Design review of nanobody variants against MlaB

The target is the probable phospholipid ABC transporter-binding protein MlaB from Budviciaceae. Its binding site is a mostly helical surface where hydrophobic side chains lie among polar and charged ones.

Target sequence: MATASLSQQSADGVVTLSGDLNRETLMPLWTARHSLMASDVHTLDVAGLERVDSPGLAMLVYLLDESSAKGHSVRLSGMTEKLQSLIALYNLQQIIQPYLLSQADGL

Starting nanobody sequence: QLQLVESGGGLVQAGGSLRLSCTASGFTLLMGWFRQGPGKEREFVASIDLDDGSTYYADSVKGRFTISRDNAKNTLYLQMNSLKSEDTAVYYCAAGYVPFQPEHDFFQYWGKGTRVTVSS

In silico complex, binder last:
Amino acid sequence: MATASLSQQSADGVVTLSGDLNRETLMPLWTARHSLMASDVHTLDVAGLERVDSPGLAMLVYLLDESSAKGHSVRLSGMTEKLQSLIALYNLQQIIQPYLLSQADGL
Amino acid sequence: QLQLVESGGGLVQAGGSLRLSCTASGFTLLMGWFRQGPGKEREFVASIDLDDGSTYYADSVKGRFTISRDNAKNTLYLQMNSLKSEDTAVYYCAAGYVPFQPEHDFFQYWGKGTRVTVSS
């Protein structure tokens, strides 16, 4: 496709992000930043993210941090290899780790 | 979370220089400086996009102030040269996660401020 795009869906307590999450596509998430992670959201699913850059990662961290600050228990699911590499580049594994540990399987 | 600690403010004569510092603890891709003069609203001074290195300046300080960052120390600097009396203000370090154009809403974390007084 010629144009970068981001798709977002909410259903059954899961917010799903797909496509490109980058400086050029993240503005809708920023606009909705205070309402996207509603109190019934328990999972932010990022398995469908094909391309993520540093501003995109920053947006994810913001959403998780905002949700946690409101006292919500949210897990991050579907982390891709590209996203893992970007998190490692910024040494954010300690910040992200709590959201991985709450993946409900408790194993 | 992200904590910001400013230093370097003081009293200086017009035409002089000061260097402000701000130490950040935590992740951020946007840092900047705002100021609030006596009886005025807080206003943008300068910012740096830590993702691509772009810098932005208010017209009133362009050419006189330089924003920079030491990545190894997570320290933001504002070099202020050719100071004028209208530069008298409390200067605030600010930071945010997402590096967009320097609007107040993109800065979620604020320091307590450091006072700069420029005398004639």

Residues are numbered sequentially along each chain, not by an antibody scheme. All structures and binding outcomes described here come from computation, and none has been measured.

The target's helices present Leu26, Met27 and Trp30, a stretch from Ser54 to Asp65, and Tyr90 and Leu92, while Arg23, Arg33 and His34 lie in loops. Each design is made from, and compared with, the best one so far, called the reference. At first this is the starting nanobody.

The first design changes binder valine 98 to tyrosine and phenylalanine 100 to tryptophan. Val98 rests against target Leu26, Trp30 and Met59, and Phe100 against Leu26 and Met27. The pair is predicted to diminish binding greatly. The variant has no reliable pose from which to read contacts, but both side chains grow, so crowding of this hydrophobic patch is a plausible cause.

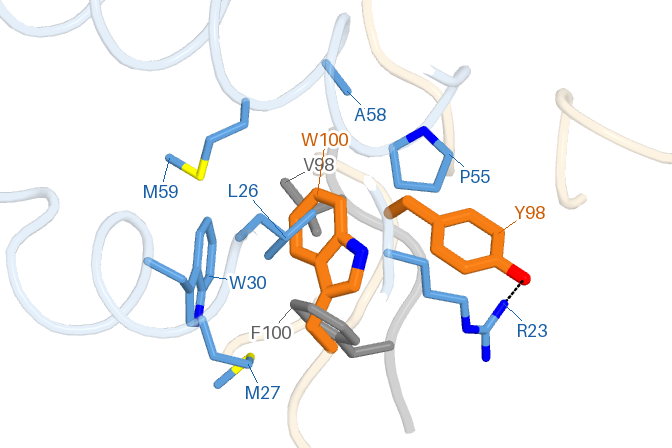
Valine 98 to tyrosine and phenylalanine 100 to tryptophan, with old side chains gray, new ones orange, and target residues including Leu26, Met27, Trp30 and Met59 blue. Dashes in these pictures mark polar contacts in a single prediction; only those that persist from model to model count as bonds in the text.

Next, binder leucine 29 to methionine is paired with phenylalanine 106 to aspartate. Leu29 touches target Ser54 and Ala58, while Phe106 lies on Met27 and Trp30. This design ranks far lower, and its placement on the target is uncertain. Methionine may fit less well than branched leucine, or a carboxylate may be costly beside nonpolar residues.

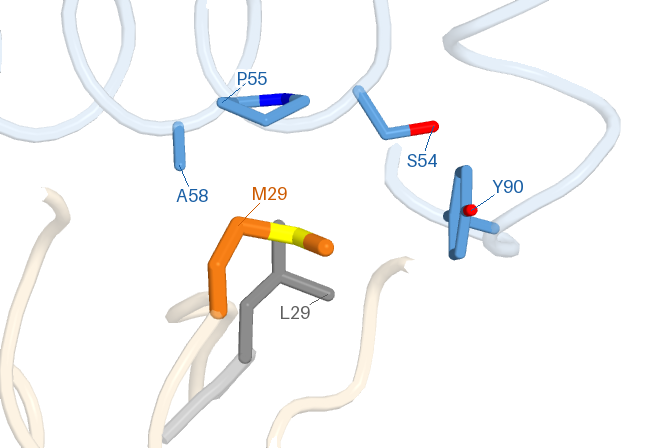
Leucine 29 to methionine, beside target Ser54, Pro55 and Ala58.

Another design changes binder tyrosine 97 to methionine and tyrosine 109 to arginine. Both tyrosines hydrogen bond to target Asp65, and Tyr97 also covers Ala58, Val61 and Tyr62. The modelled interface deteriorates. Arginine could in principle pair with Asp65, but no dependable pose emerges to show it, and the loss of either tyrosine could be responsible.

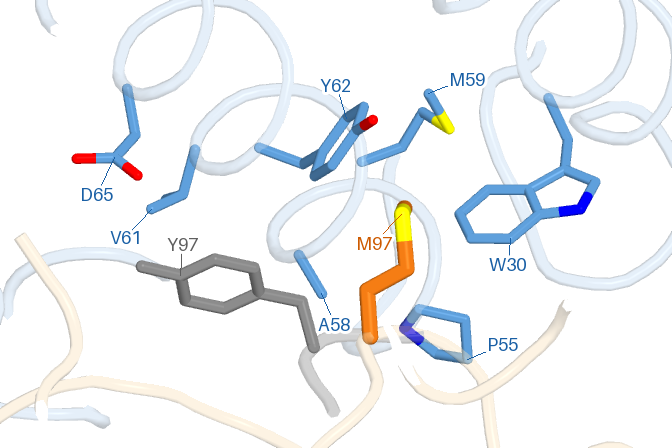
Tyrosine 97 to methionine, with target Ala58, Val61, Tyr62 and Asp65.

The same partners of target Asp65 then change differently: binder tyrosine 97 to phenylalanine and tyrosine 109 to methionine. The design ranks lower than the reference. Its binding geometry is unresolved, although the result suggests that keeping a ring at 97 is not enough when both hydroxyl groups are removed.

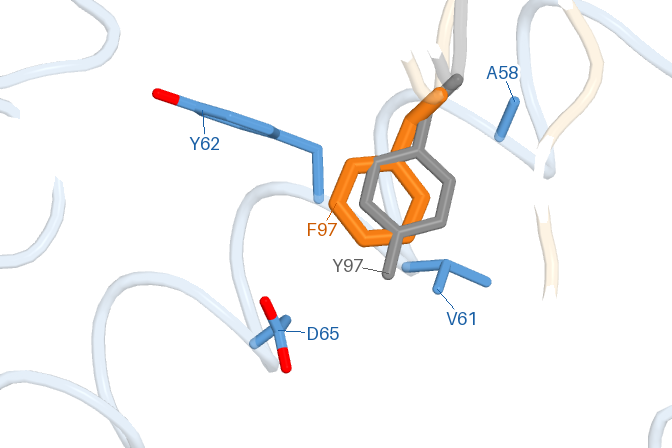
Tyrosine 97 to phenylalanine, near target Ala58, Val61, Tyr62 and Asp65.

Binder phenylalanine 27 to leucine comes with aspartate 51 to glycine. Phe27 sits against target Ala58, Tyr90 and Leu92, while Asp51 forms a salt bridge with Arg23, hydrogen bonds to Ser54 and touches Pro55. Predicted binding diminishes sharply, and the nanobody cannot be placed reliably. Leucine offers less surface than the ring and glycine has no charged side chain, so either could remove an anchor.

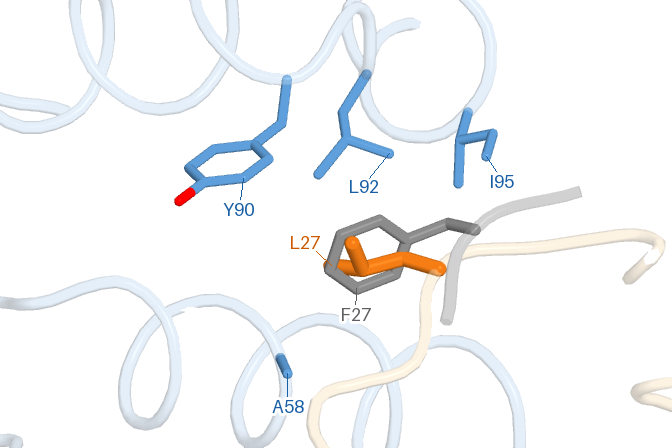
Phenylalanine 27 to leucine, with target Ala58, Tyr90 and Leu92.

The following design changes binder phenylalanine 100 to aspartate and phenylalanine 106 to aspartate. Between them, these rings cover target Leu26, Met27 and Trp30. The modelled interface deteriorates severely, leaving no trustworthy pose. A likely reason is the cost of stripping water from carboxylates on a hydrophobic patch.

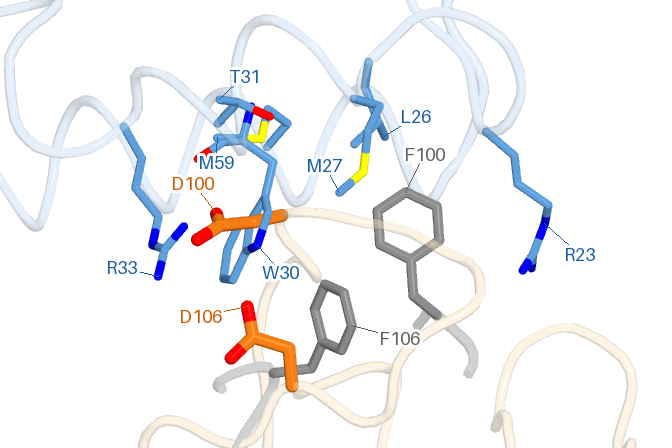
Phenylalanines 100 and 106 to aspartate, overlaid on the reference pose near target Leu26, Met27 and Trp30.

Binder glutamine 101 to glycine is combined with phenylalanine 106 to serine. Gln101 has no consistent target contact, whereas Phe106 leans on target Met27 and Trp30. Together the substitutions are predicted to boost binding, and both pass into the new reference.

Ser106 still touches target Trp30, and Gly101 makes no steady contact. Elsewhere, binder Phe100 reaches Trp30, and binder Asp105 gains a salt bridge to target Arg33 and a hydrogen bond to His34. In exchange, binder Leu29 leaves Ala58, Val98 leaves Leu26, and Tyr97 loses its hydrogen bond to Asp65. The smaller residues may let the binder loop settle differently, though neither can be credited alone.

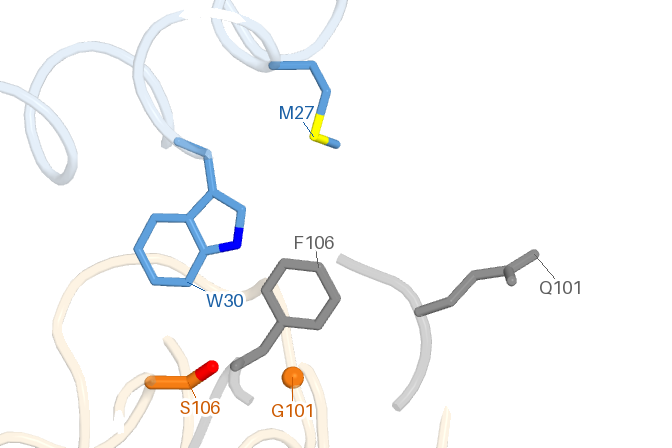
Phenylalanine 106 to serine and glutamine 101 to glycine, with target Met27 and Trp30.

On this background come binder aspartate 52 to glutamine and glutamine 108 to tyrosine. Asp52 forms a salt bridge with target Arg23, and Gln108 touches Tyr62. The result ranks lower. Gln52 lies against Arg23 and hydrogen bonds to it, while Tyr108 meets Tyr62 and Asp65. The neutral amide may not repay the lost charge pairing, or the larger ring may fit awkwardly despite its added contact.

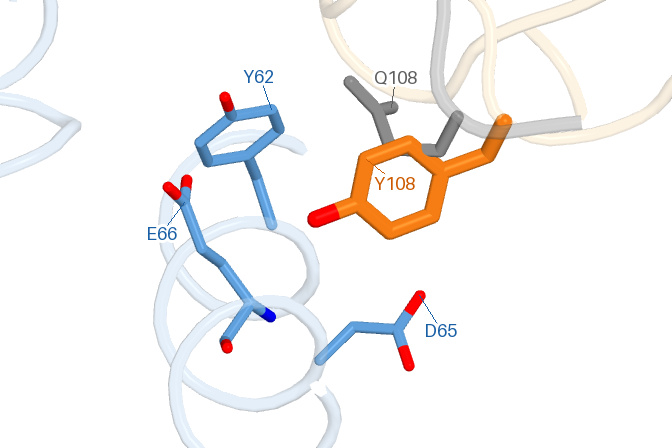
Glutamine 108 to tyrosine, beside target Tyr62, Asp65 and Glu66.

The next substitutions are binder tyrosine 97 to arginine and phenylalanine 100 to leucine. In the reference, Tyr97 spans target Ala58, Val61, Tyr62 and Asp65, and Phe100 covers Leu26, Met27 and Trp30. Predicted binding is essentially unchanged, so the reference stays.

Arg97 touches Val61 and forms a salt bridge with Asp65, while Leu100 keeps the ring's partners. Binder Val98 and Pro99 gain contacts, but Asp105 loses its hydrogen bond to target His34 and Ser106 leaves Trp30. These changes may roughly cancel, and position 100 appears not to require an aromatic ring.

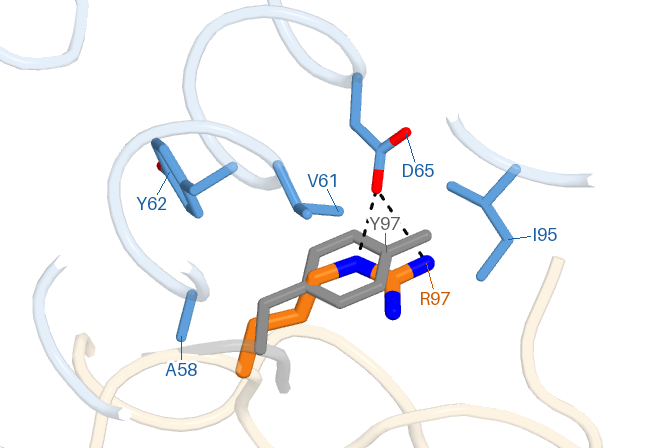
Tyrosine 97 to arginine, with target Ala58, Val61, Tyr62 and Asp65.

Binder leucine 29 to proline is tried with aspartate 105 to glutamine. Leu29 now touches target Ser54 and Pro55, and Asp105 engages Arg33 and His34. This design falls far lower in the ranking and yields no clear bound arrangement. Proline may distort the binder backbone, and glutamine cannot preserve the salt bridge to Arg33.

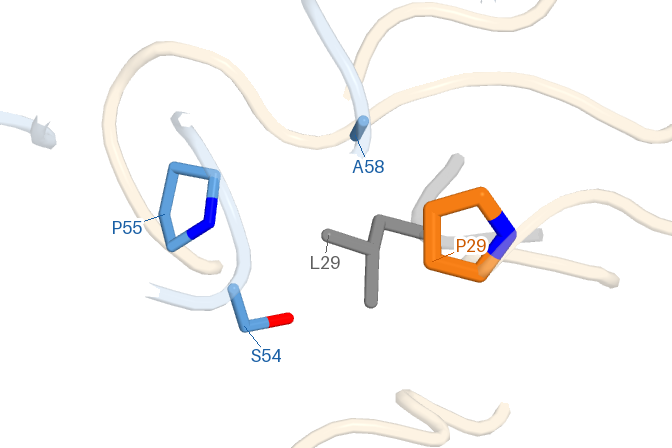
Leucine 29 to proline, near target Ser54, Pro55 and Ala58.

Another pairing is binder tyrosine 97 to threonine and proline 99 to valine. Tyr97 lies along the target helix from Ala58 to Asp65, while Pro99 only grazes Arg23 and Pro55. The modelled interface deteriorates markedly, and new contacts cannot be assigned. Threonine is probably too short to cover the same surface, and proline may matter for loop shape despite its light contact.

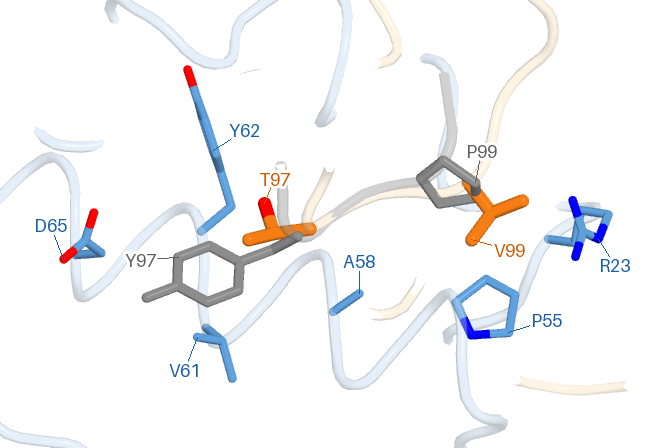
Tyrosine 97 to threonine and proline 99 to valine, with target Arg23, Pro55, Ala58, Val61, Tyr62 and Asp65.

Binder phenylalanine 100 to tyrosine accompanies histidine 104 to glutamate. Phe100 contacts target Leu26, Met27 and Trp30, and His104 has no regular partner on the target. The design ranks higher and becomes the reference, with both substitutions kept.

Tyr100 touches Met27 and Trp30 but not Leu26, Glu104 makes no lasting contact, and binder Tyr109 regains its hydrogen bond to target Asp65. That bond may help, but the contacts at the changed positions do not explain the gain.

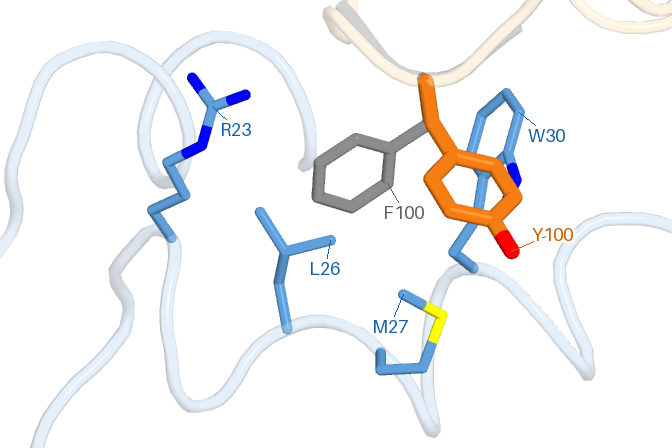
Phenylalanine 100 to tyrosine, beside target Arg23, Leu26, Met27 and Trp30.

From there, a design changes binder leucine 29 to glutamate and tyrosine 100 to isoleucine. Leu29 nestles against target Ser54, Pro55 and Ala58, and Tyr100 against Met27 and Trp30. The combination is predicted to diminish binding substantially and gives no convincing pose. Burying a charge against small, uncharged residues is a plausible cause, though isoleucine may contribute.

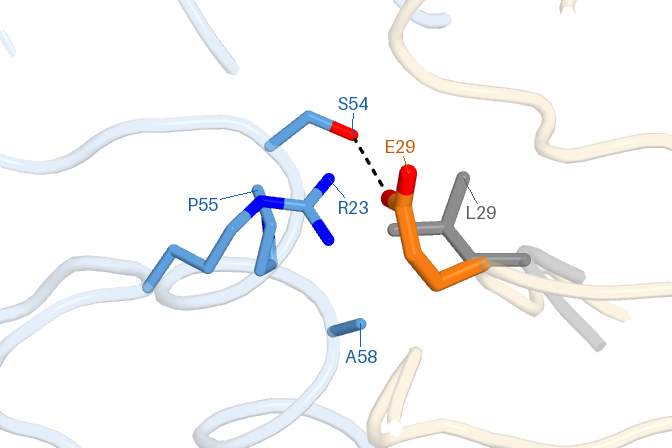
Leucine 29 to glutamate, with target Arg23, Ser54, Pro55 and Ala58.

Binder phenylalanine 27 to leucine now appears with aspartate 105 to glutamine. Phe27 contacts target Ala58, Tyr90 and Leu92, while Asp105 bonds to Arg33 and His34. The design ranks far lower, with its position on the target in doubt. Reduced hydrophobic coverage and a lost salt bridge are both candidates, since each substitution also occurs in an earlier steep decline.

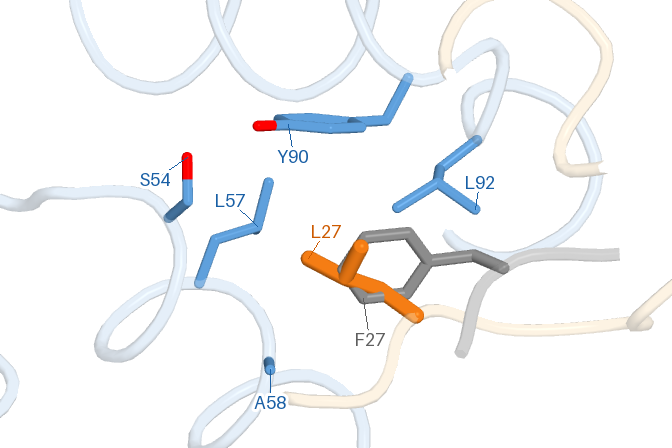
Phenylalanine 27 to leucine, near target Leu57, Ala58, Tyr90 and Leu92.

Next come binder leucine 29 to methionine and serine 106 to aspartate. Leu29 sits on target Ser54, Pro55 and Ala58, and Ser106 just brushes Trp30. The modelled interface deteriorates greatly. Met29 makes only glancing contact with Ser54 and Ala58, Asp106 presses on Trp30, and binder Asp105 no longer rests against target His34. Looser packing at 29 and a charge beside the tryptophan ring could each be costly.

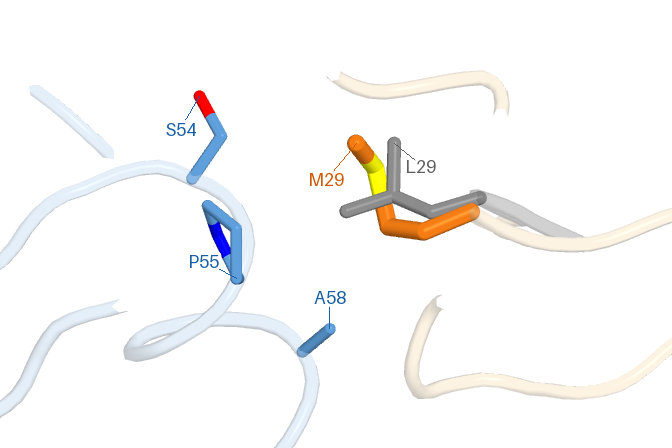
Leucine 29 to methionine, with target Ser54, Pro55 and Ala58.

Binder aspartate 52 to methionine is paired with tyrosine 100 to valine. Asp52 has a salt bridge to target Arg23, and Tyr100 lies on Met27 and Trp30. This pair is predicted to boost binding greatly, and the design carrying it becomes the reference.

Met52 lies along Arg23, which binder Pro99 now also leans on, and Val100 touches only Trp30. Binder Leu29 loses its packing against target Pro55, as does Asp105 against His34. Because binder Asp49 and Asp51 already pair with Arg23, nonpolar contact along the arginine may be worth more than another acid. Compact valine may also ease the loop's fit, but the two effects cannot be separated.

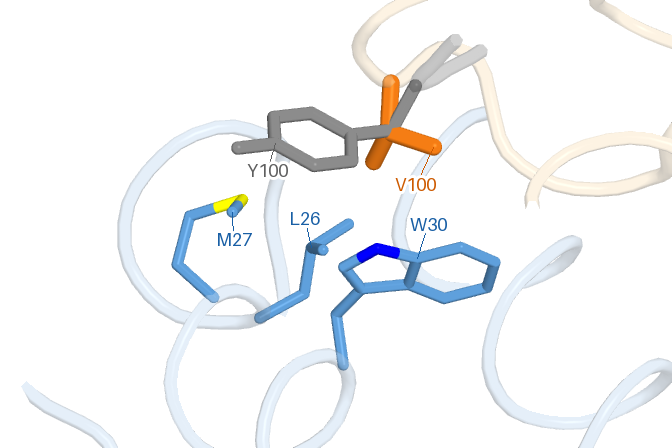
Tyrosine 100 to valine, beside target Leu26, Met27 and Trp30.

A further design changes binder phenylalanine 27 to glycine and tyrosine 97 to histidine. Phe27 covers target Ala58, Tyr90 and Leu92, and Tyr97 meets Val61, Tyr62 and Asp65. It ranks far lower than the reference. Gly27 scarcely reaches Leu92, His97 touches Ala58, Val61 and Tyr62 but not Asp65, and binder Leu29 shifts from target Ala58 to Pro55. Removing the phenyl ring probably leaves a hydrophobic surface uncovered, although histidine may share the blame.

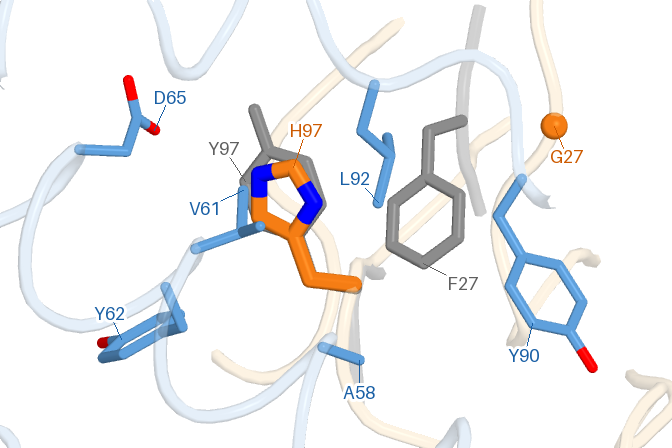
Tyrosine 97 to histidine and phenylalanine 27 to glycine, with target Ala58, Val61, Tyr62, Asp65, Tyr90 and Leu92.

The best design overall is the one that introduces Met52 and Val100 while retaining Gly101, Glu104 and Ser106. It ranks far higher than the starting nanobody, and its interface is predicted with confidence.

Best design sequence: QLQLVESGGGLVQAGGSLRLSCTASGFTLLMGWFRQGPGKEREFVASIDLDMGSTYYADSVKGRFTISRDNAKNTLYLQMNSLKSEDTAVYYCAAGYVPVGPEEDSFQYWGKGTRVTVSS

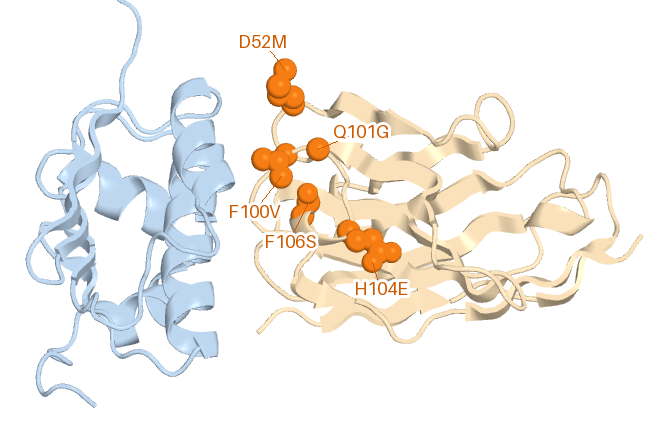
The whole final complex, with the target pale blue, the binder pale orange and side chains that differ from the start as orange spheres.

The predictions favor a binder with hydrophobic packing on the target's helices and polar contacts around it. Binder Phe27 supplies a large ring for target Ala58, Tyr90 and Leu92, and Leu29 a branched nonpolar chain for Ser54 and Ala58. Binder Val98 fits among target Leu26, Trp30, Ala58, Met59 and Tyr62, while Pro99 meets Pro55 and hydrogen bonds to Arg23 through its backbone. Position 97 appears to suit a long side chain with a polar tip that reaches target Asp65, either tyrosine or, alongside Leu100, arginine.

The favored polar contacts join binder Asp49 and Asp51 to target Arg23, binder Asp105 to Arg33 and His34, and binder Tyr109 to Asp65. The highest-ranking combination also has methionine at 52, compact valine at 100, small residues at 101 and 106, and glutamine at 108 against target Tyr62.

The predictions disfavor designs that shrink Phe27, replace Leu29, Pro99 or Tyr109, remove the acid at 51 or 105, enlarge 98 and 100 together, or put aspartate at 100 or 106 beside the target's Met27 and Trp30. Every substitution is made as part of a pair, so these preferences are firmer for the combinations than for any single residue.